User: The target is a bacterial DUF4926 domain-containing protein.

Target sequence: MLQVGTLIRVIYPEYAVGIYGELQAEEKSGRWIVKLLKNPLEDEDDNEPLLLSLEESDFEVASTAEE

Starting antibody Fv, numbered sequentially along each chain: VH: QVQLVQSGAEVKKPGASVKVSCKAFGYTFTSSFMHWVRQAPGQGLEWVGWILPGNGTTNYAQKFQGRVTMTRDTSISTAYMELSRLRSDDTAVYYCARELNSTIFIDIWGQGTMVTVSS VL: DIQMTQSPSSVSASVGDRVTIACRASESIFFLLNWYQQRPGKAPQLLIYAANKLHSGVPSRFSGSGSGTDFTLTINSLQPEDFATYYCQQSMSTPVTFGGGTKLEIK

Here is the predicted structure of the unmutated complex.
């Protein structure tokens, strides 16, 4: 079940595939705002977290349990 | 029963290519990252790369970039790793290994495929 | 790239001993650290995931701790079947990297 705080693994877009993120908010469209744990678009002058708007098909829940 | 079954051992000469297969059983092949990891005799584990079978996206360790190609055939739940321009220091056991539904861990490893490169 | 430094490279211990193996990441990996056991001639097997969670079927004498950059694997009351090589592995980012391994020898 998706909720704020759920850990996820990105499967789209390609530049972010494999990066873990945390769900921050559900948008009205059914998309989710995801905060990436590592910013793949490394900025020389800024280490601010990257936020993405993703569809549910763009990520998978990353379980911290073997269920 | 979840398992990964790899193709048999290979003996190759320097300069040749090898293609190792990894057939998945018992889970949804397209939704889990598949890793390839190798281990030279008496040495540690070295990551080669991964493929996400659902969309074919790959990521390769820099030292293999340009020599490795990872592919899959989703109709038979099989991943492939091809390594070209082989040299003697590519001699290793090559493992496929999966992540469970994008969990943070690799839980199932194939039995390994020994690739020997010698003149 | 995230470098994983594992120590010691080998340890010799007796049945019943407590053994601790350290793993250090070159930058924070949060809790995204796994431990594997590899017996001679076999594929690695998962022991600990997410720094401190026991994989199903792993004996409770194994435990993991740490977060950020410093992690440990502890084996309480060492058993003869624990003779193996142990690897840590970070799953924070690509390239995925492993520690150099710790070979545990039973006296």
């Amino acid at each position: 079940m998706l909720q704020v705080g759920t850990l996820i693994r990105v499967i789209y877009p390609e530049y972010a595939v494999g990066i873990y993120g945390e769900l921050q908010a559900e948008e009205k469209s059914g998309r989710w705002i995801v905060k990436l744990l590592k910013n793949p678009l490394e900025d020389e002058d800024d280490n601010e977290p990257l936020l993405l708007s993703l569809e549910e098909s763009d990520f998978e829940v990353a379980s911290t349990a073997e269920e | 029963q979840v398992q990964l079954v790899q193709s048999g051992a290979e003996v190759k000469k320097p300069g040749a290519s090898v293609k190792v297969s990894c057939k998945a059983f018992g889970y949804t092949f397209t939704s889990s990252f598949m890793h390839w990891v190798r281990q030279a005799p008496g040495q540690g584990l070295e990551w080669v790369g991964w493929i996400l079978p659902g969309n074919g996206t790959t990521n390769y360790a820099q030292k293999f970039q340009g020599r490795v190609t990872m592919t899959r055939d989703t109709s038979i739940s099989t991943a492939y790793m091809e390594l070209s321009r082989l040299r003697s220091d590519d001699t290793a056991v090559y493992y496929c290994a999966r992540e469970l539904n994008s969990t943070i861990f690799i839980d199932i490893w194939g039995q390994g495929t020994m690739v020997t490169v010698s003149s | 790239d995230i470098q994983m430094t594992q120590s010691p490279s080998s340890v010799s211990a007796s049945v019943g001993d407590r053994v601790t193996i350290a793993c250090r990441a070159s930058e924070s990996i949060f809790f995204l650290l796994n431990w594997y056991q590899q017996r001679p001639g076999k594929a690695p097997q998962l022991l600990i995931y997410a720094a401190n969670k026991l994989h199903s079927g792993v004996p409770s004498r194994f435990s993991g701790s740490g977060s950020g950059t410093d992690f440990t694997l502890t084996i309480n009351s060492l058993q003869p079947e624990d003779f193996a090589t142990y690897y840590c592995q970070q799953s924070m980012s690509t390239p995925v990297t492993f520690g150099g391994g710790t070979k545990l020898e039973i006296k």

Advisor: Nothing here is measured; all structures and effects on binding are a model's predictions.

User: Tell me if heavy L52Y + T103Y compromises binding.

Advisor: Yes, predicted binding is compromised. In the starting parent, heavy Leu52 in CDR-H2 rests against target Ile11, and the backbone of heavy Thr103 in CDR-H3 hydrogen-bonds to target Tyr20. The design has no reliable pose, so neither tyrosine can be singled out.

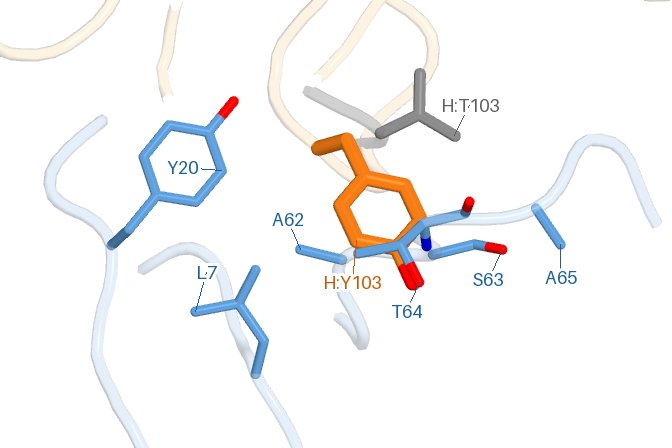
Heavy T103Y laid onto the parent's pose near target Tyr20 and Ser63, with the old side chain gray, the new orange and target residues blue. Here and below, any dashes link polar atoms that lie close in one sampled model; the text goes by what most predictions agree on, which may be fewer bonds.

User: Up, down or flat: how does light Y49T + K53Q + H55K affect binding?

Advisor: Flat, as modelled. Light Tyr49, a framework residue, gives up its contacts with target Ala65 and Glu66, and light Gln53 only grazes target Thr64. However, light Lys55 replaces histidine's hydrogen bond to target Glu66 with a salt bridge, and heavy Ile104 gains a backbone bond to target Ser63. The gains may offset the losses.

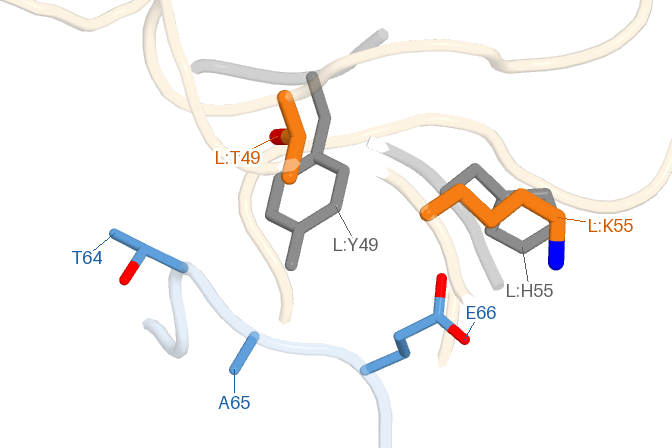
Light Y49T and H55K beside target Thr64, Ala65 and Glu66.

User: Is heavy S102T + heavy T103N + light M92L a tighter or looser binder than the parent?

Advisor: Neither; predicted affinity is about equal. In the parent, heavy Ser102 hydrogen-bonds to target Glu60, heavy Thr103 bonds through its backbone, and light Met92 lies against target Leu37 and Lys38. The new contacts are uncertain, but keeping each position's polar or hydrophobic character may explain the tolerance.

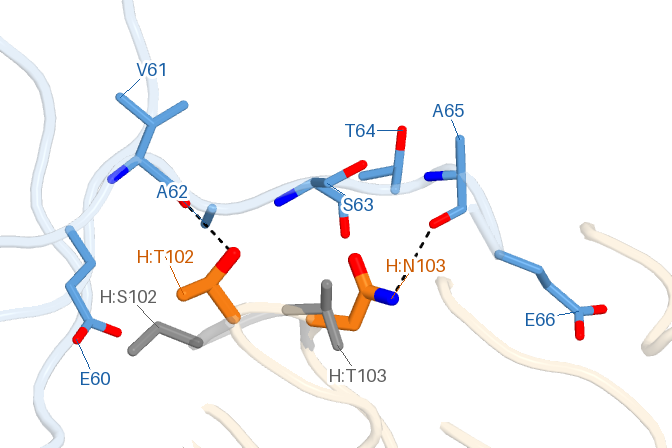
Heavy S102T and T103N along target Glu60 to Glu66.

User: How does heavy L52Y + light M92W compare with the parent in affinity?

Advisor: It is predicted to fall short. Tryptophan may be too bulky where flexible light Met92 meets target Leu37 and Lys38. Without a dependable pose, and with heavy Leu52 also replaced, that remains a guess.

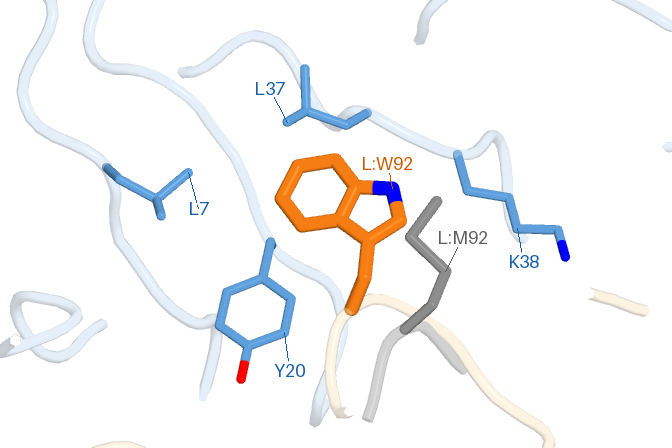
Light M92W near target Leu37 and Lys38.

User: Does binding survive heavy L52Y + E99W intact?

Advisor: No, it weakens in the prediction. Heavy Glu99 in CDR-H3 forms a salt bridge with target Arg9, and a large indole plausibly suits that polar spot poorly. The design cannot be placed with confidence, and the tyrosine's share is unknown.

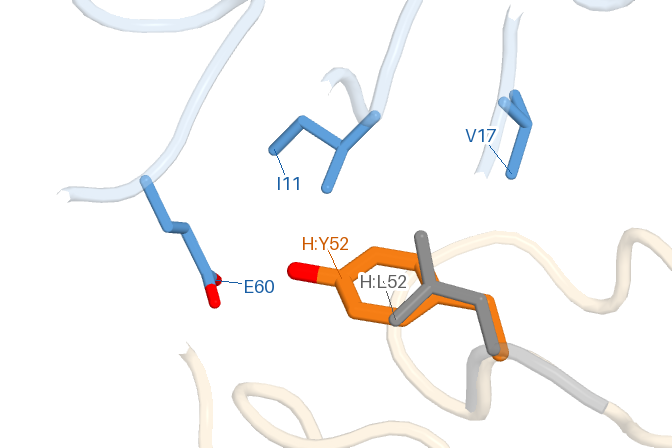
Heavy L52Y laid onto the parent's pose near target Ile11, Val17 and Glu60.

User: Tell me if heavy T103E + I104V compromises binding.

Advisor: Yes, computed binding suffers. Both parent residues engage target Tyr20, heavy Thr103 by its backbone and heavy Ile104 by packing. Valine offers less hydrophobic surface, and glutamate brings negative charge toward an acidic target. Either could hurt, though no trustworthy pose shows how.

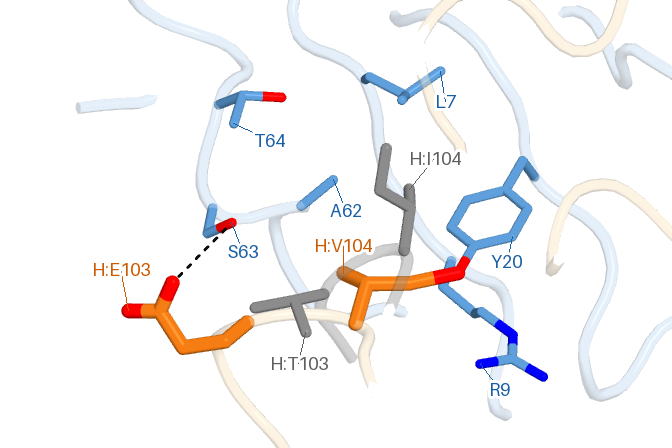
Heavy I104V and T103E near target Arg9, Tyr20 and Ser63.

User: Up, down or flat for heavy T57Y + E99D?

Advisor: Down, by prediction. Heavy Thr57 sits against target Val17, where tyrosine needs much more room. Aspartate keeps the charge of heavy Glu99 but may reach target Arg9 less easily. Both ideas are inferences, since the new pose is uncertain.

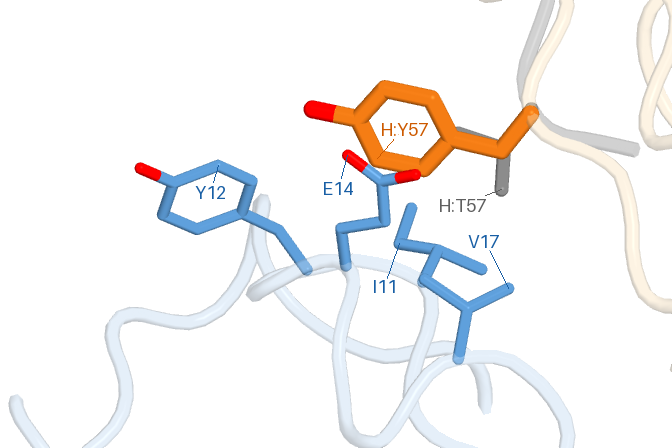
Heavy T57Y near target Glu14 and Val17.

User: Relative to the parent, is heavy L52Y + light F30Y tighter or looser?

Advisor: Tighter in the model, so it becomes the parent. Heavy Tyr52 keeps leucine's packing against target Ile11 and adds a hydrogen bond to target Glu60, while heavy Thr103 gains contact with target Ser63. Light Tyr30 only brushes target Leu37, where phenylalanine packed.

The new bond may help, but the replacements are not separated. The earlier losses with heavy L52Y may reflect its companions.

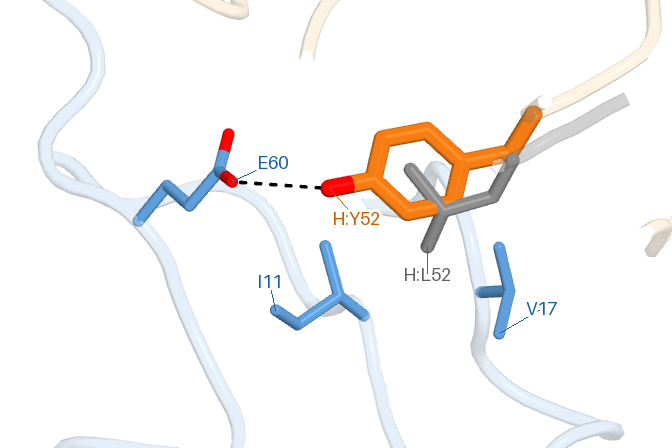
Heavy L52Y with target Ile11, Val17 and Glu60.

User: How does heavy S102Q + heavy I104K + light Y49S compare with this parent?

Advisor: It falls far short in predicted affinity, with no reliable pose. In the parent, heavy Ser102 bonds to target Glu60, heavy Ile104 lies against target Arg9 and Tyr20, and light Tyr49 contacts target Glu66. Lysine beside that arginine may be repelled, glutamine may be too long, and serine lacks the ring's packing surface.

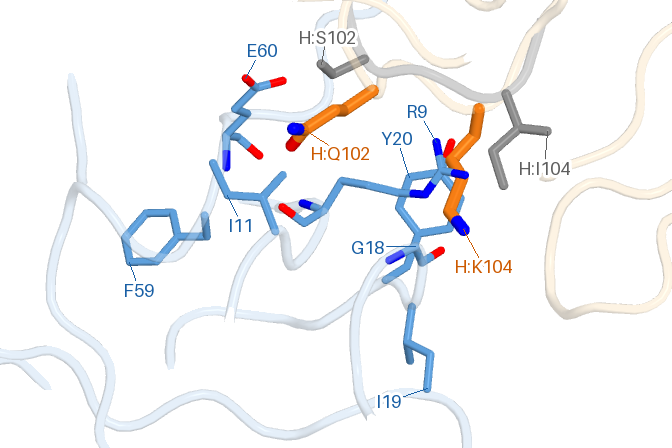
Heavy S102Q and I104K laid onto the parent's pose near target Arg9, Tyr20 and Glu60.

User: Does binding survive heavy N55Q + T57M + T103R intact?

Advisor: No, it is expected to weaken. Heavy Asn55 bonds to the backbone of target Ile11, heavy Thr57 touches target Val17, and heavy Thr103 fits against target Ala62 and Ser63. All three replacements are longer and might disturb those fits, but their contacts are unresolved.

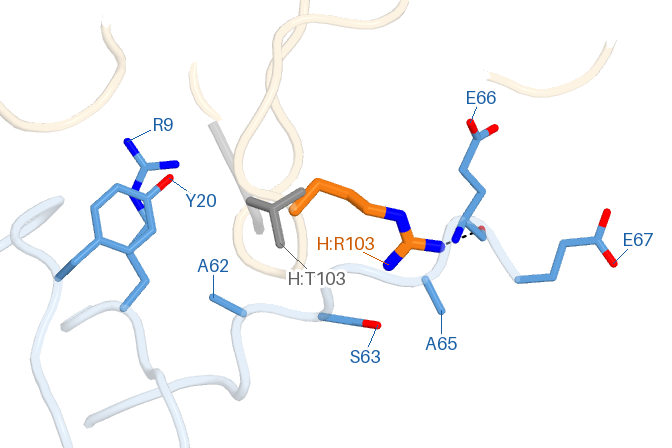
Heavy T103R near target Tyr20, Ala62 and Ser63.

User: Tell me if light L32F compromises binding.

Advisor: It doesn't; it strengthens predicted binding and is carried forward. Light Leu32 in CDR-L1 reaches only target Tyr20, whereas phenylalanine spans target Leu7, Tyr20 and Leu37. Light Met92 loses contact with target Leu37. This lone replacement earns the credit, probably because a broad ring covers the hydrophobic patch more fully.

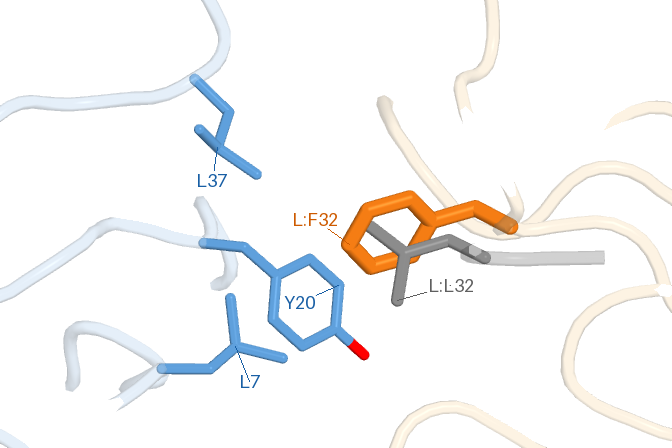
Light L32F with target Leu7, Tyr20 and Leu37.

User: Up, down or flat: what does heavy T57P + light Y49K do?

Advisor: Down, in the model. Heavy Pro57 touches target Glu14 as well as Val17. Light Lys49 forms a salt bridge with target Glu66 but loses tyrosine's bond to that residue's backbone and its packing against target Ala65. Light Lys53 also loses its hydrogen bonds to target Thr64. These losses may outweigh the gains, or proline may strain its loop.

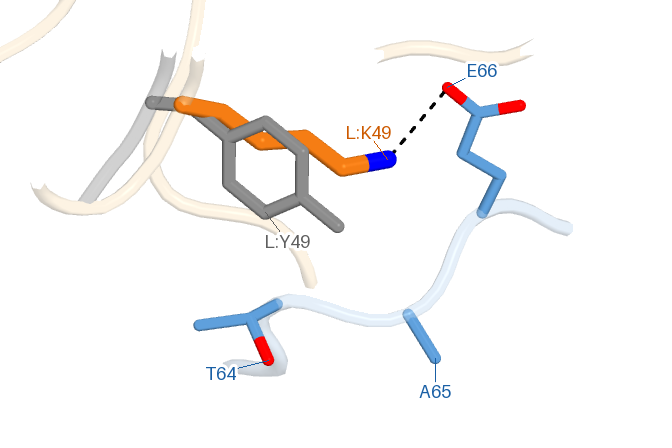
Light Y49K beside target Thr64, Ala65 and Glu66.

User: Is heavy L100I + F105Y tighter or looser than the parent?

Advisor: Neither; computed affinity is about the same. Heavy Tyr105 keeps the ring against target Glu66 and adds a hydrogen bond, while heavy Ile100 loses leucine's contact with that glutamate. The bonds from light Lys53 to target Thr64 also disappear, so the changes may cancel.

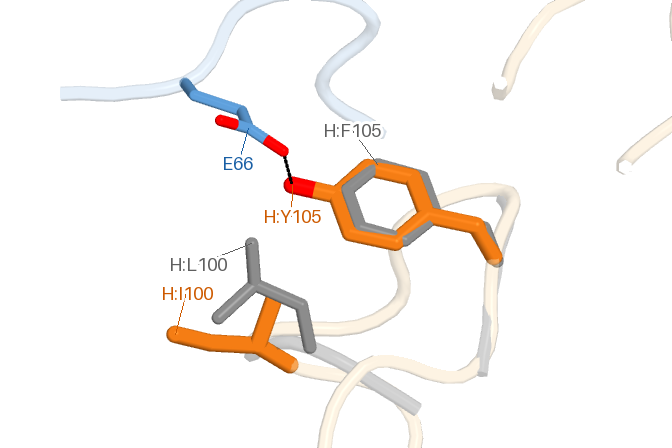
Heavy F105Y and L100I around target Glu66.

User: How does light Y30L + M92L compare with the parent?

Advisor: It is predicted to outperform the parent and takes its place. Light Tyr30 has no lasting target contact, and leucine there just skims target Leu37. In CDR-L3, light Met92 touches only target Lys38, whereas leucine also meets target Leu37. Better hydrophobic packing is a likely reason, though neither replacement is isolated.

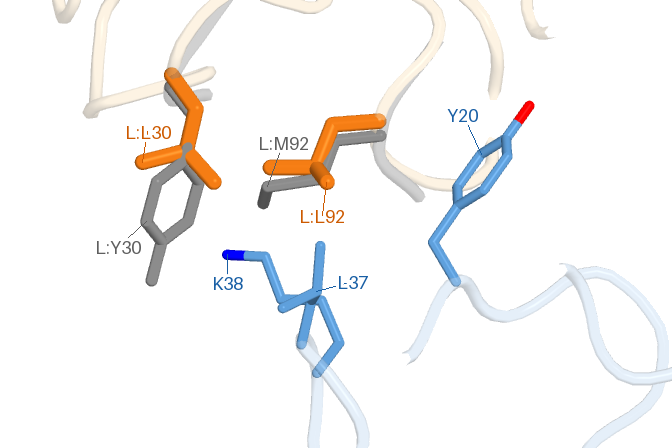
Light M92L and Y30L near target Leu37 and Lys38.

User: Does binding survive heavy N55R + E99Q + N101V intact?

Advisor: Yes, and it improves in the prediction, making this the parent. Heavy Arg55 trades asparagine's bond to the target Ile11 backbone for packing against target Tyr12 and a salt bridge with target Glu14, to which heavy Thr57 now hydrogen-bonds. Heavy Gln99 exchanges a salt bridge for hydrogen bonds to target Arg9 and Tyr20.

Heavy Val101 meets target Glu60, where asparagine had no stable contact, while heavy Tyr52 leaves that glutamate and gains target Val17. A more positive binder may suit this acidic target, but the credit belongs to the set.

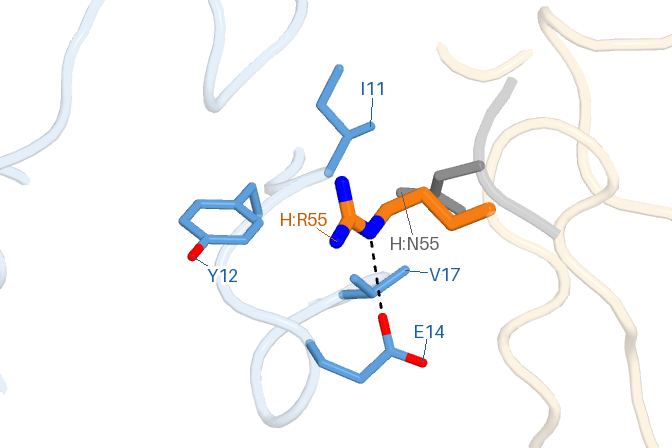
Heavy N55R near target Tyr12 and Glu14.

User: Tell me if heavy T57V + V101S compromises binding.

Advisor: Yes, modelled binding is compromised. Heavy Val57 keeps threonine's packing but lacks the hydroxyl to bond with target Glu14. Heavy Arg55 also loses its salt bridge there and bonds to the target Ile11 backbone. Heavy Ser101 still touches target Glu60, so the disrupted network at target Glu14 seems the likelier cause.

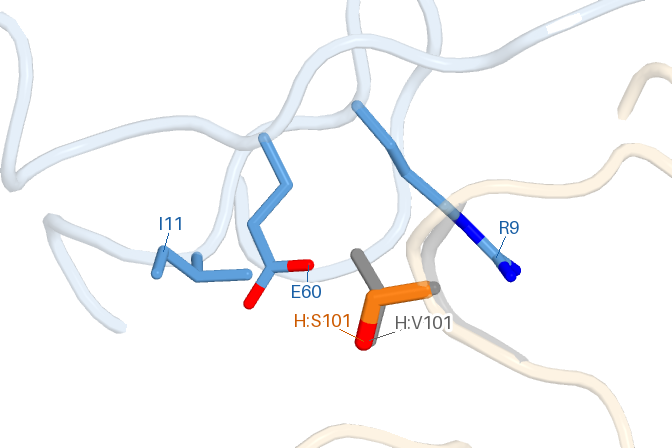
Heavy V101S near target Arg9, Ile11 and Glu60.

User: Up, down or flat for heavy T103E + heavy F105L + light H55Q?

Advisor: Down, by a large predicted margin. Heavy Glu103 loses the backbone bond to target Tyr20. Heavy Leu105 and light Gln55 no longer hold target Glu66 as the original rings do, and light Tyr49 lets go of it too. Dismantling that cluster is probably costly, and the added negative charge may contribute.

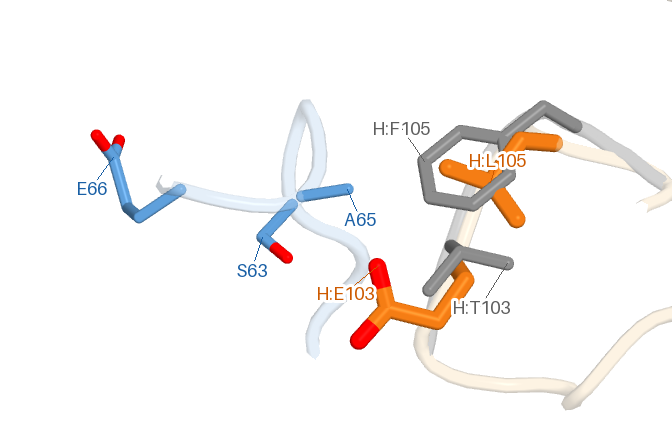
Heavy T103E and F105L near target Ser63, Ala65 and Glu66.

User: Is heavy Q99E tighter or looser than the parent?

Advisor: Neither; predicted affinity roughly matches, so glutamine stays. Glutamate restores the salt bridge with target Arg9 and keeps the hydrogen bond to target Tyr20, although heavy Thr103 loses its own bond to that tyrosine. Charge seems optional here, suggesting that the earlier gain owes more to heavy N55R, heavy N101V or both.

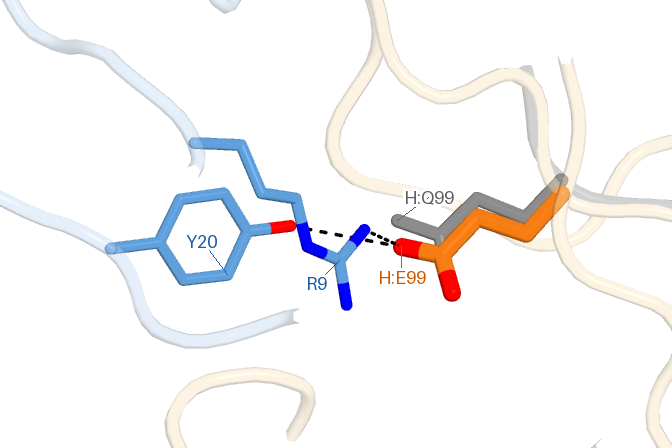
Heavy Q99E with target Arg9 and Tyr20.

User: Which design is best overall?

Advisor: The one carrying heavy L52Y + N55R + E99Q + N101V and light F30L + L32F + M92L. It is predicted to bind far better than the start, with moderate confidence in its interface.

Its sequence: VH: QVQLVQSGAEVKKPGASVKVSCKAFGYTFTSSFMHWVRQAPGQGLEWVGWIYPGRGTTNYAQKFQGRVTMTRDTSISTAYMELSRLRSDDTAVYYCARQLVSTIFIDIWGQGTMVTVSS VL: DIQMTQSPSSVSASVGDRVTIACRASESILFFLNWYQQRPGKAPQLLIYAANKLHSGVPSRFSGSGSGTDFTLTINSLQPEDFATYYCQQSLSTPVTFGGGTKLEIK

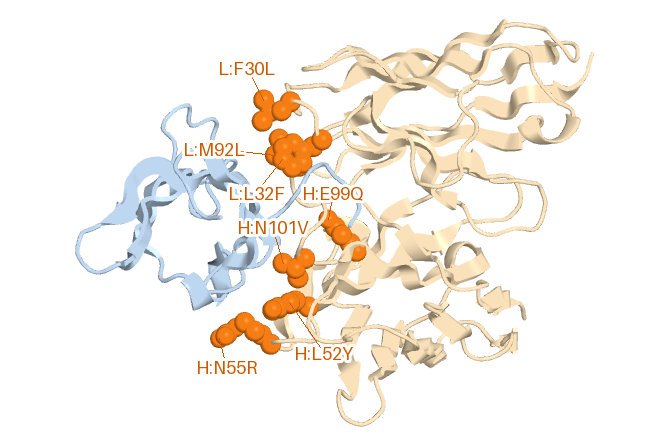
The whole final complex, with the target pale blue, the binder pale orange and side chains that differ from the start as orange spheres.

User: What does this target want from a binder?

Advisor: The predictions favor hydrophobic cover over target Leu7, Tyr20 and Leu37, most clearly from the ring of light Phe32, with light Leu92 and heavy Ile104 alongside. Nearby, light Glu27 pairs with target Lys38. Aromatic heavy Phe33, Trp50 and Tyr52 surround target Val17.

At target Glu14, they favor a positive side chain and a hydroxyl, supplied by heavy Arg55 and Thr57. Target Arg9 accepts glutamine or glutamate at heavy position 99. Target Glu66 is held by heavy Phe105, light Tyr49 and light His55, a group that tolerates some change when new bonds replace old ones.

The predictions disfavor stripping the contacts around target Glu66, replacing heavy Thr57 or Ile104, bulky or charged residues at heavy position 103, and tryptophan or aspartate at heavy position 99. Those cautions all come from combined replacements, so each is tentative.